What a nanobody needs at a helix-and-loop site on dUTPase

A lysine on one of the target's helices stood out at this site, because acidic side chains from several loops of the starting nanobody converged on it. The target was a dUTPase from Tissierellales, possibly a single domain of the protein.

Target sequence: MNLEKLYKMQSELDNYIIKNRNITISEAELLDKTILALLVEVGELANATRCFKHWSTKGPESKERLLEELADIWHFYLSIGNQTGKRFETITIISMEKVVEVIQKNESCFNLNRNELIVKTLLEIYGNITENKYESTGKAIRVIGWLLDFTDEEVEQAYVKKHEENYRRQAEGY

Starting nanobody: QVQLVESGGGLVQVGGSLRLSCVVSGSDFEKDDVGWYRQAPGKRREMVADITRLLFLAYAGSVKGRFTISRDNAKKTSYLQMNNVKPEDTGVYYCRLEGEDNYWGQGTQVTVSS

Folding the sequences together gives this model.
């Protein structure tokens, strides 16, 4: 994922919305609303995964739906970075095989299947957002994409598609 | 008061190995991500390796396959195993604890010589 490109795209959209709608709320209020929107979108992704619905036999929603919700998460996450001056740098994540090996050596405290990892990673995202851990939030968002079997390219493409839709909606008065 | 103390730095020959340690006190270490960073002379501090509290690993491309990060939550310690070291690995290595605040150690010097 080319994060420098995505931060720039997000800044352009956010500035367009502010100008186009004559938004006059304080910077602090705008940040609070953006953080709340991020929390909502994490919940939408959780709903789409259905990972917490142990009473149901239904699987997750479509790959397209999951990518759309993940793209919405990235939009608000990048916006928060632009508003605060914080940045998430890209890091290479080692394969799950290496993660399992380290876990076993480090006490076996995480003998979790994929669904359990999805639940815990989503909980980590919520905790990181509320604790203002910007970089840790970005790490966990990228991890959730990987756990859902998305490539960085797929996530970037979903972001770009959603970004174009958001511009179009603003231009049409949405 | 949160303190991070790195140790294990020193002089190492090209192709050799070195193990760095970071002992953390004054925090709930197990709740936070731990990272190793390095700074070569005249360069910016760069991430080398990171291990999250859920034990997801990340490495800089320049060290992948040669370095291994680990953590021992019972000892509140992170390790960086450096294998097959290269001259470009020379620098000051810093431990970082990423919690609500970011905490840094004082650094430990690693010098790779031929």
């Amino acid at each position: 994922m080319n994060l420098e490109k995505l931060y720039k795209m997000q800044s352009e959209l956010d500035n367009y919305i502010i100008k186009n709608r004559n938004i006059t709320i304080s910077e602090a209020e705008l940040l609070d609303k953006t953080i709340l929107a991020l929390l909502v979108e994490v919940g939408e992704l959780a709903n789409a995964t259905r990972c917490f619905k142990h009473w149901s036999t239904k699987g997750p929603e479509s790959k397209e739906r999951l990518l759309e919700e993940l793209a919405d998460i990235w939009h608000f996450y990048l916006s928060i970075g632009n508003q605060t001056g914080k940045r998430f740098e890209t890091i290479t994540i080692i394969s799950m095989e290496k993660v399992v090996e380290v876990i076993q050596k480090n006490e076996s405290c995480f003998n979790l299947n994929r669904n359990e990892l999805i639940v815990k990673t989503l909980l980590e995202i919520y905790g990181n957002i509320t604790e203002n851990k910007y970089e840790s939030t970005g790490k966990a968002i990228r991890v959730i994409g990987w756990l859902l079997d998305f490539t960085d390219e797929e996530v970037e493409q979903a972001y770009v598609k959603k970004h174009e839709e958001n511009y179009r909606r603003q231009a049409e008065g949405y | 008061q949160v303190q991070l103390v790195e140790s294990g730095g020193g002089l190492v020959q090209v192709g050799g190995s070195l193990r760095l340690s970071c002992v953390v006190s004054g925090s709930d270490f197990e709740k936070d991500d731990v990272g190793w960073y390095r700074q070569a002379p005249g360069k910016r501090r760069e991430m080398v390796a990171d291990i999250t509290r859920l034990l997801f690993l990340a490495y800089a491309g320049s060290v992948k396959g040669r370095f291994t990060i680990s953590r021992d939550n019972a000892k509140k310690t992170s390790y960086l195993q450096m294998n097959n070291v290269k001259p470009e690995d020379t620098g000051v290595y810093y431990c970082r604890l990423e919690g609500e605040d970011n905490y840094w150690g004082q650094g430990t010097q690693v010098t790779v010589s031929s």

Residues are numbered sequentially along each chain, without an antibody numbering scheme. All structures and outcomes here were predicted by computation, and none was checked by experiment.

That lysine, target K139, formed salt bridges with binder D33 (CDR1), D50 (CDR2) and E98 (CDR3). Binder D32 paired with target K133, and binder R96 with target E135, while CDR2 residues 54 to 58 lay against a largely hydrophobic surface. Every replacement below was made in the nanobody, and each design was compared with the template, meaning the best design up to that point.

1. When A58→V/R96→N was introduced into the starting template, predicted binding declined sharply. In CDR2, A58 had rested against target loop residue I91, and in CDR3, R96 had paired with target E135. The variant could not be placed reliably on the target. Neutral asparagine cannot form a salt bridge, a plausible cost, but its effect could not be separated from that of the valine.

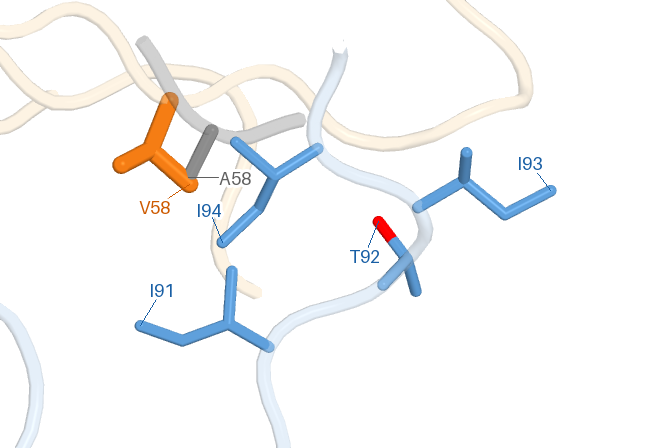
A58→V beside target I91, T92, I93 and I94, with the old side chain gray, the new one orange and target residues blue, as in all close-ups. The close-ups each come from a single predicted structure, whose polar contacts are dashed; the discussion ignores those that don't recur across predictions.

2. Benchmarked against the template, the F56→I/Y59→V variant ranked lower for predicted binding. In CDR2, F56 had lain against target helix residues V99 and V143, while Y59 only grazed target T92. No dependable binding geometry emerged. Isoleucine may have filled the hydrophobic patch less well than a flat ring, although either replacement could have been responsible.

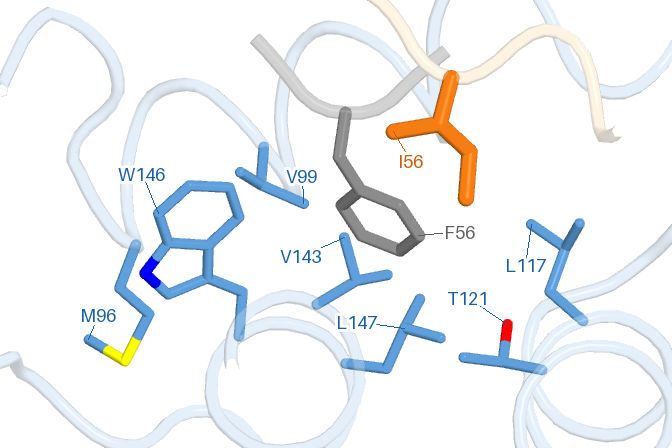
F56→I with target V99, V143, W146 and L147.

3. The predicted consequence of F56→Y/Y59→K was weakened binding. The nanobody shifted, leaving Y56 only lightly touching target L117 and T121 instead of resting on V99 and V143, and K59 found no stable partner. A hydroxyl is costly to bury among nonpolar side chains, which might explain the move, but position 59 had changed too.

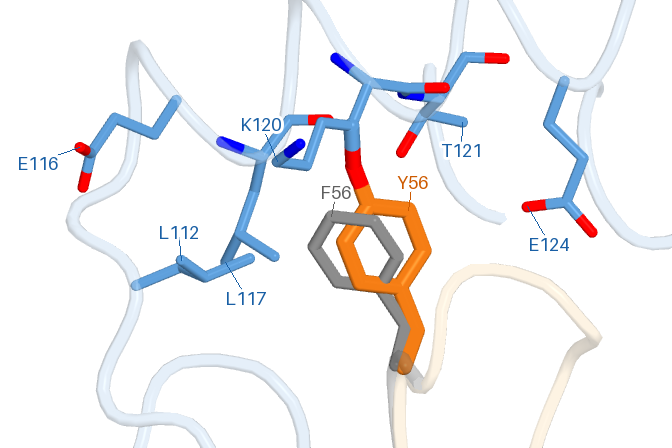
F56→Y near target L117, K120, T121 and E124, with the old binder laid onto the new pose.

4. With L55→M, predicted binding stayed about where it was. This CDR2 leucine had contacted target I103 and F110, whereas methionine just brushed V102 and N106. The leucine's particular fit apparently mattered little, and the template was kept.

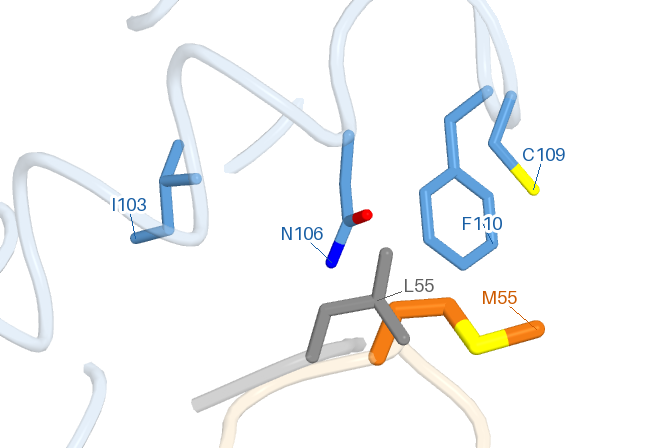
L55→M with target I103, N106, C109 and F110.

5. When R53→Q/L57→P was introduced into CDR2, predicted binding improved, and this design became the template. R53 had only skimmed target F110 and E124, but Q53 lay against E124 and hydrogen-bonded to it. L57 had rested on target V102, while P57 made light contact with I94, K98 and V102.

The nanobody also repositioned. The L54 backbone gained a hydrogen bond to target N106 as L54 left E124, and F56 exchanged target V99 for V102 and L147. Proline restricts the backbone and may have favored this arrangement, though neither replacement was tried alone.

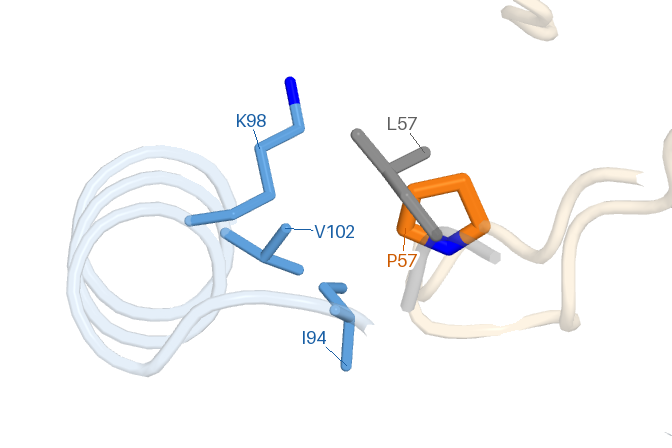
L57→P with target I94, K98 and V102.

6. Against the new template, T52→D/L54→I/E98→F ranked far lower for predicted binding, and its placement was uncertain. In CDR2, T52 had been at the fringe of target K139 and V143, and L54 had supplied the backbone bond to N106. Phenylalanine at 98 in CDR3 removed a salt bridge to target K139, a possible cause, although it also removed a like charge near E135.

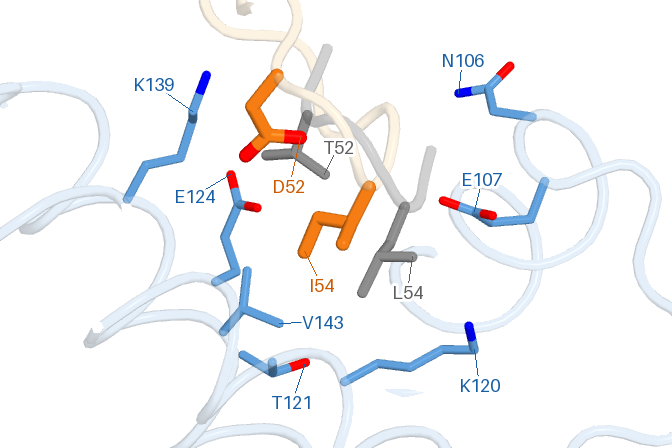
L54→I and T52→D with target N106, K120, E124, K139 and V143.

7. T52→S/L54→F resulted in weaker predicted binding. S52 grazed target E124 instead of K139 and V143. F54 settled against E124 and no longer made the backbone bond to N106, while binder Q53 lost its hold on E124. The larger ring may have displaced the glutamine, trading hydrogen bonds for a poorly matched contact with a carboxylate.

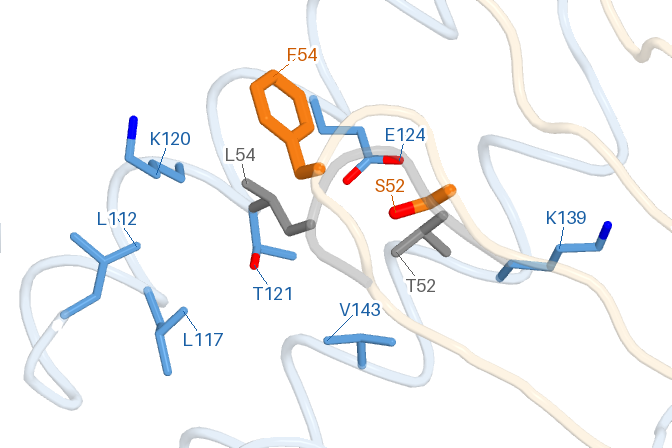
L54→F and T52→S with target K120, T121, E124, K139 and V143.

8. On making F56→W, predicted binding stayed put. Tryptophan kept the phenylalanine's contacts with target V102, V143, W146 and L147 and reached I94 and V99, while binder L55 picked up target C109. The patch evidently had room for a larger aromatic, but the extra contact brought no clear benefit, so F56 remained.

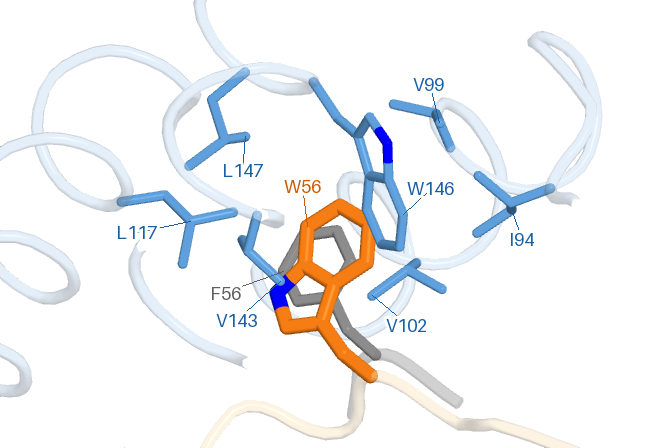
F56→W with target I94, V99, V102, V143, W146 and L147.

9. When D32→T/D33→L/G99→K was introduced, predicted binding fell steeply, and the complex could not be modelled with confidence. In CDR1, D32 had paired with target K133, and D33 had hydrogen-bonded to S136, albeit near the like-charged E124. G99 in CDR3 had lain just within reach of K133. Removing both acids and adding a lysine probably suited this lysine-bearing surface poorly.

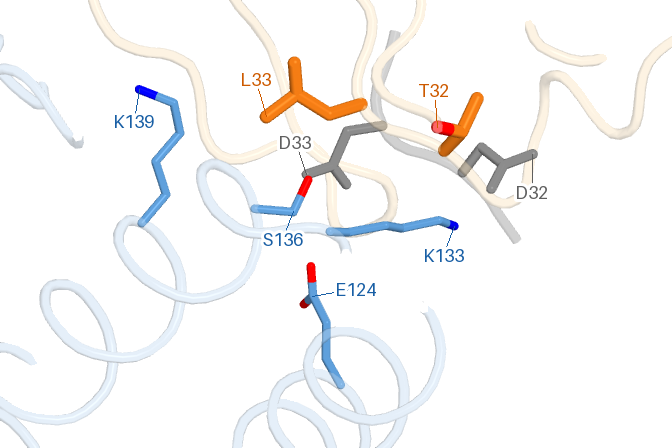
D33→L and D32→T with target E124, K133, S136 and K139.

10. Compared with the template, L54→Y/F56→M/A58→Y ranked far lower for predicted binding. L54 had bonded through its backbone to target N106, F56 had occupied the hydrophobic patch, and A58 had grazed T92. The variant found no trustworthy placement, so the contacts could not show which CDR2 replacement mattered.

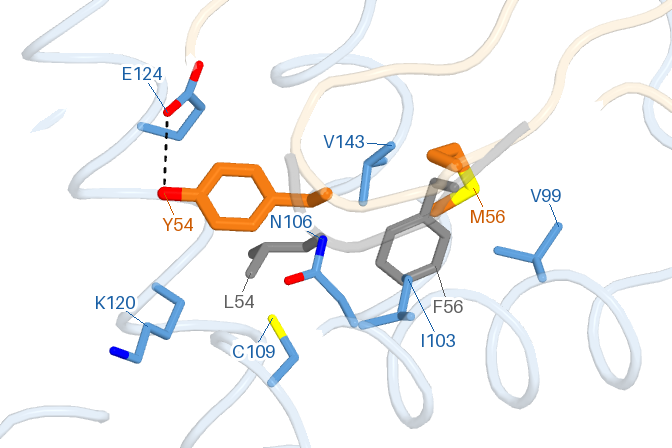
F56→M and L54→Y with target V99, I103, N106, K120, E124 and V143.

11. The predicted consequence of L55→F was strengthened binding, and this design became the template. Leucine had contacted target K105 and F110, and phenylalanine kept only F110. Elsewhere, binder D33 came against target K139, and binder K64 against I93. The replacement stood alone and so earned the credit, but whether through ring-to-ring contact or a small resettling of the interface was unclear.

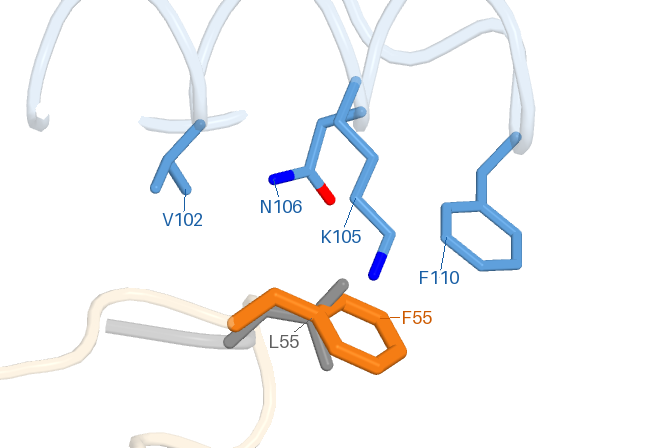
L55→F with target V102, K105, N106 and F110.

12. With D33→K/A58→E/E100→S, predicted binding went far down, and no reliable complex was obtained. D33 had sat against target K139, A58 against T92, and E100, in CDR3, at the edge of K133. A lysine at 33 might have complemented target E124, but it would also have faced K139. That repulsion was one possible cause among the three replacements.

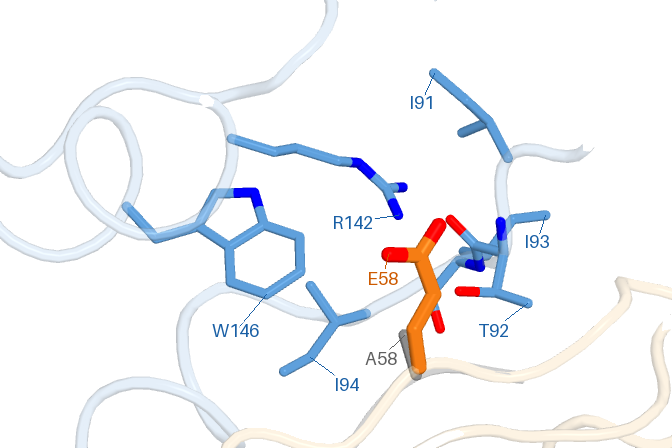
A58→E near target I91, T92, R142 and W146, with the variant laid onto the earlier design's pose.

13. When P57→E/A58→F was introduced, predicted binding held roughly steady. P57 had leaned on target K98, and E57 formed a salt bridge with it. F58 kept the alanine's contact with T92 and extended to K139, R142 and W146. Any benefit may have been offset by losing proline's rigidity, though the contacts could not confirm this. The template was unchanged.

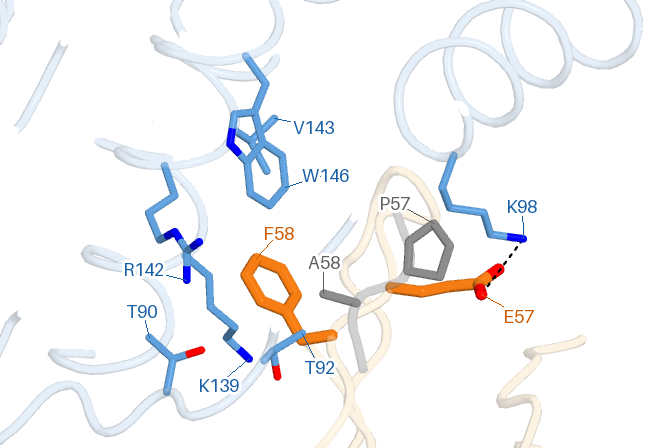
A58→F and P57→E with target T92, K98, K139, R142 and W146.

14. Set against the template, P57→H/G99→D ranked lower for predicted binding. H57 left target K98 and only brushed I94 and V102. Where G99 had grazed target S136, D99 hydrogen-bonded to that serine and to the backbone from Y134 to S136, but sat close to the like-charged E135. Binder D33 gained contact with S136, yet A58 lost target T92, and Y59 and K64 both lost I93. The new bonds in CDR3 seemingly did not repay the losses along this target loop.

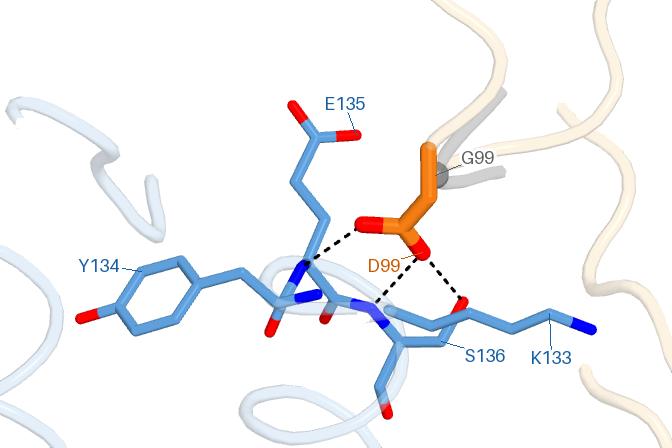
G99→D with target K133, Y134, E135 and S136.

15. L54→Y/P57→H led to greatly weakened predicted binding, with no credible placement. L54 had contacted target L117 besides bonding to N106, and P57 had rested on K98. Each new residue had already appeared in a lower-ranked design (10 and 14), but never alone, so both remained suspects.

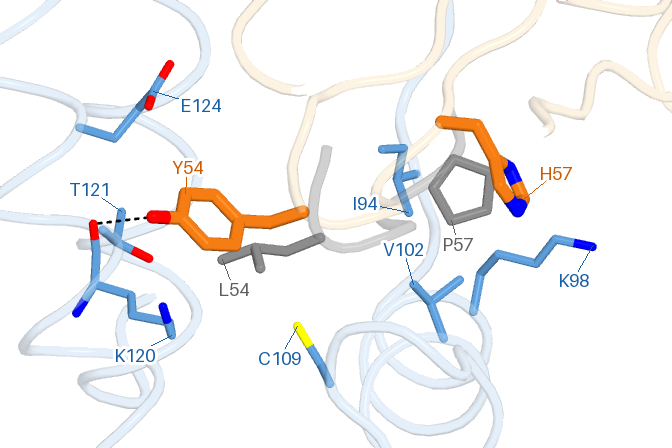
L54→Y and P57→H with target I94, K98, V102, K120 and E124.

16. What happened to predicted binding with L54→W/Y59→H was that it went down. W54 kept the N106 bond and the L117 contact, reached target L112 and K120, and hydrogen-bonded to E124. H59, however, lost the backbone-to-backbone hydrogen bond that Y59 had made with target I93, and only skimmed I91 and T92. That loss may have outweighed the tryptophan's added contacts.

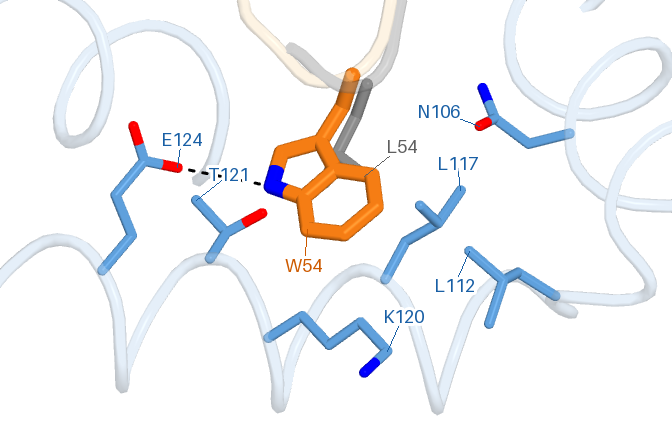
L54→W with target N106, L112, L117, K120 and E124.

17. When F55→G/A58→F/E100→R was introduced, predicted binding improved, making this design the template. G55 gave up target F110 and just grazed V102. In place of the alanine's contact with T92, F58 lay among target T90, K139, R142, V143 and W146, where a ring could meet both nonpolar side chains and the long stems of basic ones. R100 moved from the edge of K133 to rest on the acidic E131. The Y59 bond to I93 was lost, so it was not indispensable. Since F58 had also appeared in design 13 without a net gain, the credit belonged to the combination.

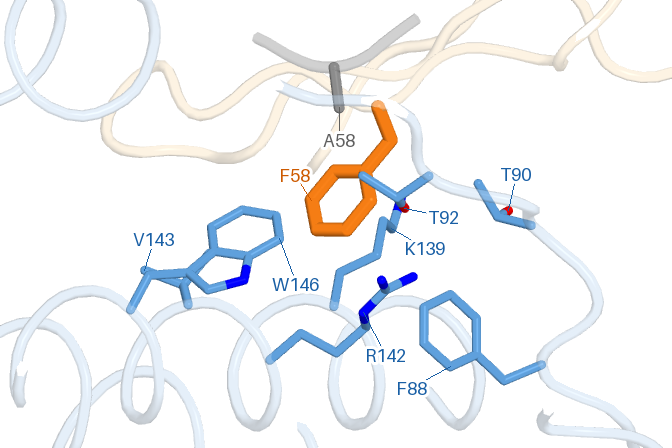
A58→F with target T90, T92, K139, R142, V143 and W146.

18. Benchmarked against that template, G99→Y ranked lower for predicted binding and was not kept. Tyrosine pressed against target K133, which glycine had only grazed. Binder E98 gained contacts with K133 and the Y134 backbone but lost its packing against S136 and its salt bridge to K139, and R100 left E131. The added side chain appeared to pull CDR3 away from more useful partners.

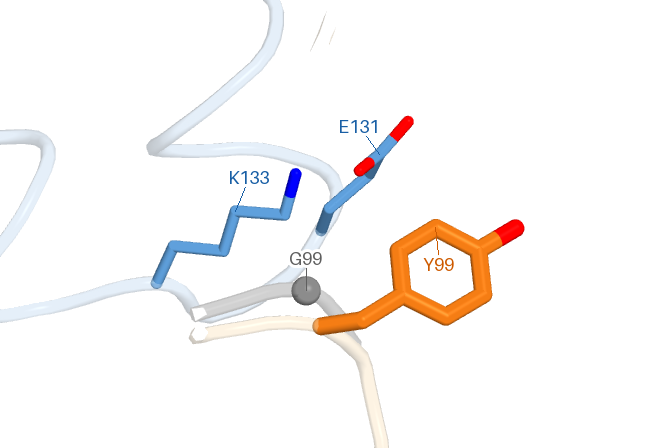
G99→Y with target E131 and K133.

Design 17 was the best overall. It had a confidently modelled interface and ranked far above the start for predicted binding, differing from it by R53→Q/L55→G/L57→P/A58→F/E100→R.

Final nanobody: QVQLVESGGGLVQVGGSLRLSCVVSGSDFEKDDVGWYRQAPGKRREMVADITQLGFPFYAGSVKGRFTISRDNAKKTSYLQMNNVKPEDTGVYYCRLEGRDNYWGQGTQVTVSS

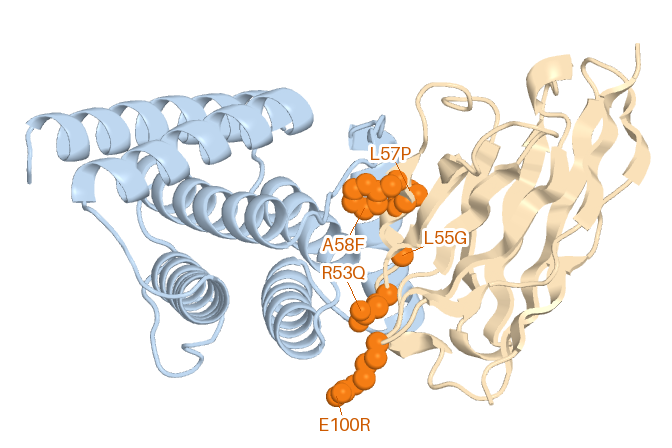
The whole final complex, with the target pale blue, the binder pale orange and side chains that differ from the start as orange spheres.

The predictions favored a binder that met this target's lysines with acids: D33, D50 and E98 around target K139, and D32 at K133. Binder R96 and R100 complemented target E135 and E131. In CDR2, they favored phenylalanine or tryptophan at 56 for the patch around target V102, V143 and L147. The best combination added phenylalanine at 58 beside target R142 and W146, glutamine at 53 against E124, and proline at 57, and kept L54 with its backbone bond to N106. Position 55 accepted several side chains, or none.

The predictions disfavored designs that removed the acids facing K139, put a side chain on G99, or replaced L54 or Y59, although most of that evidence came from combined replacements. Extra contacts alone did not reliably raise predicted binding, particularly when they came at the expense of existing salt bridges or hydrogen bonds.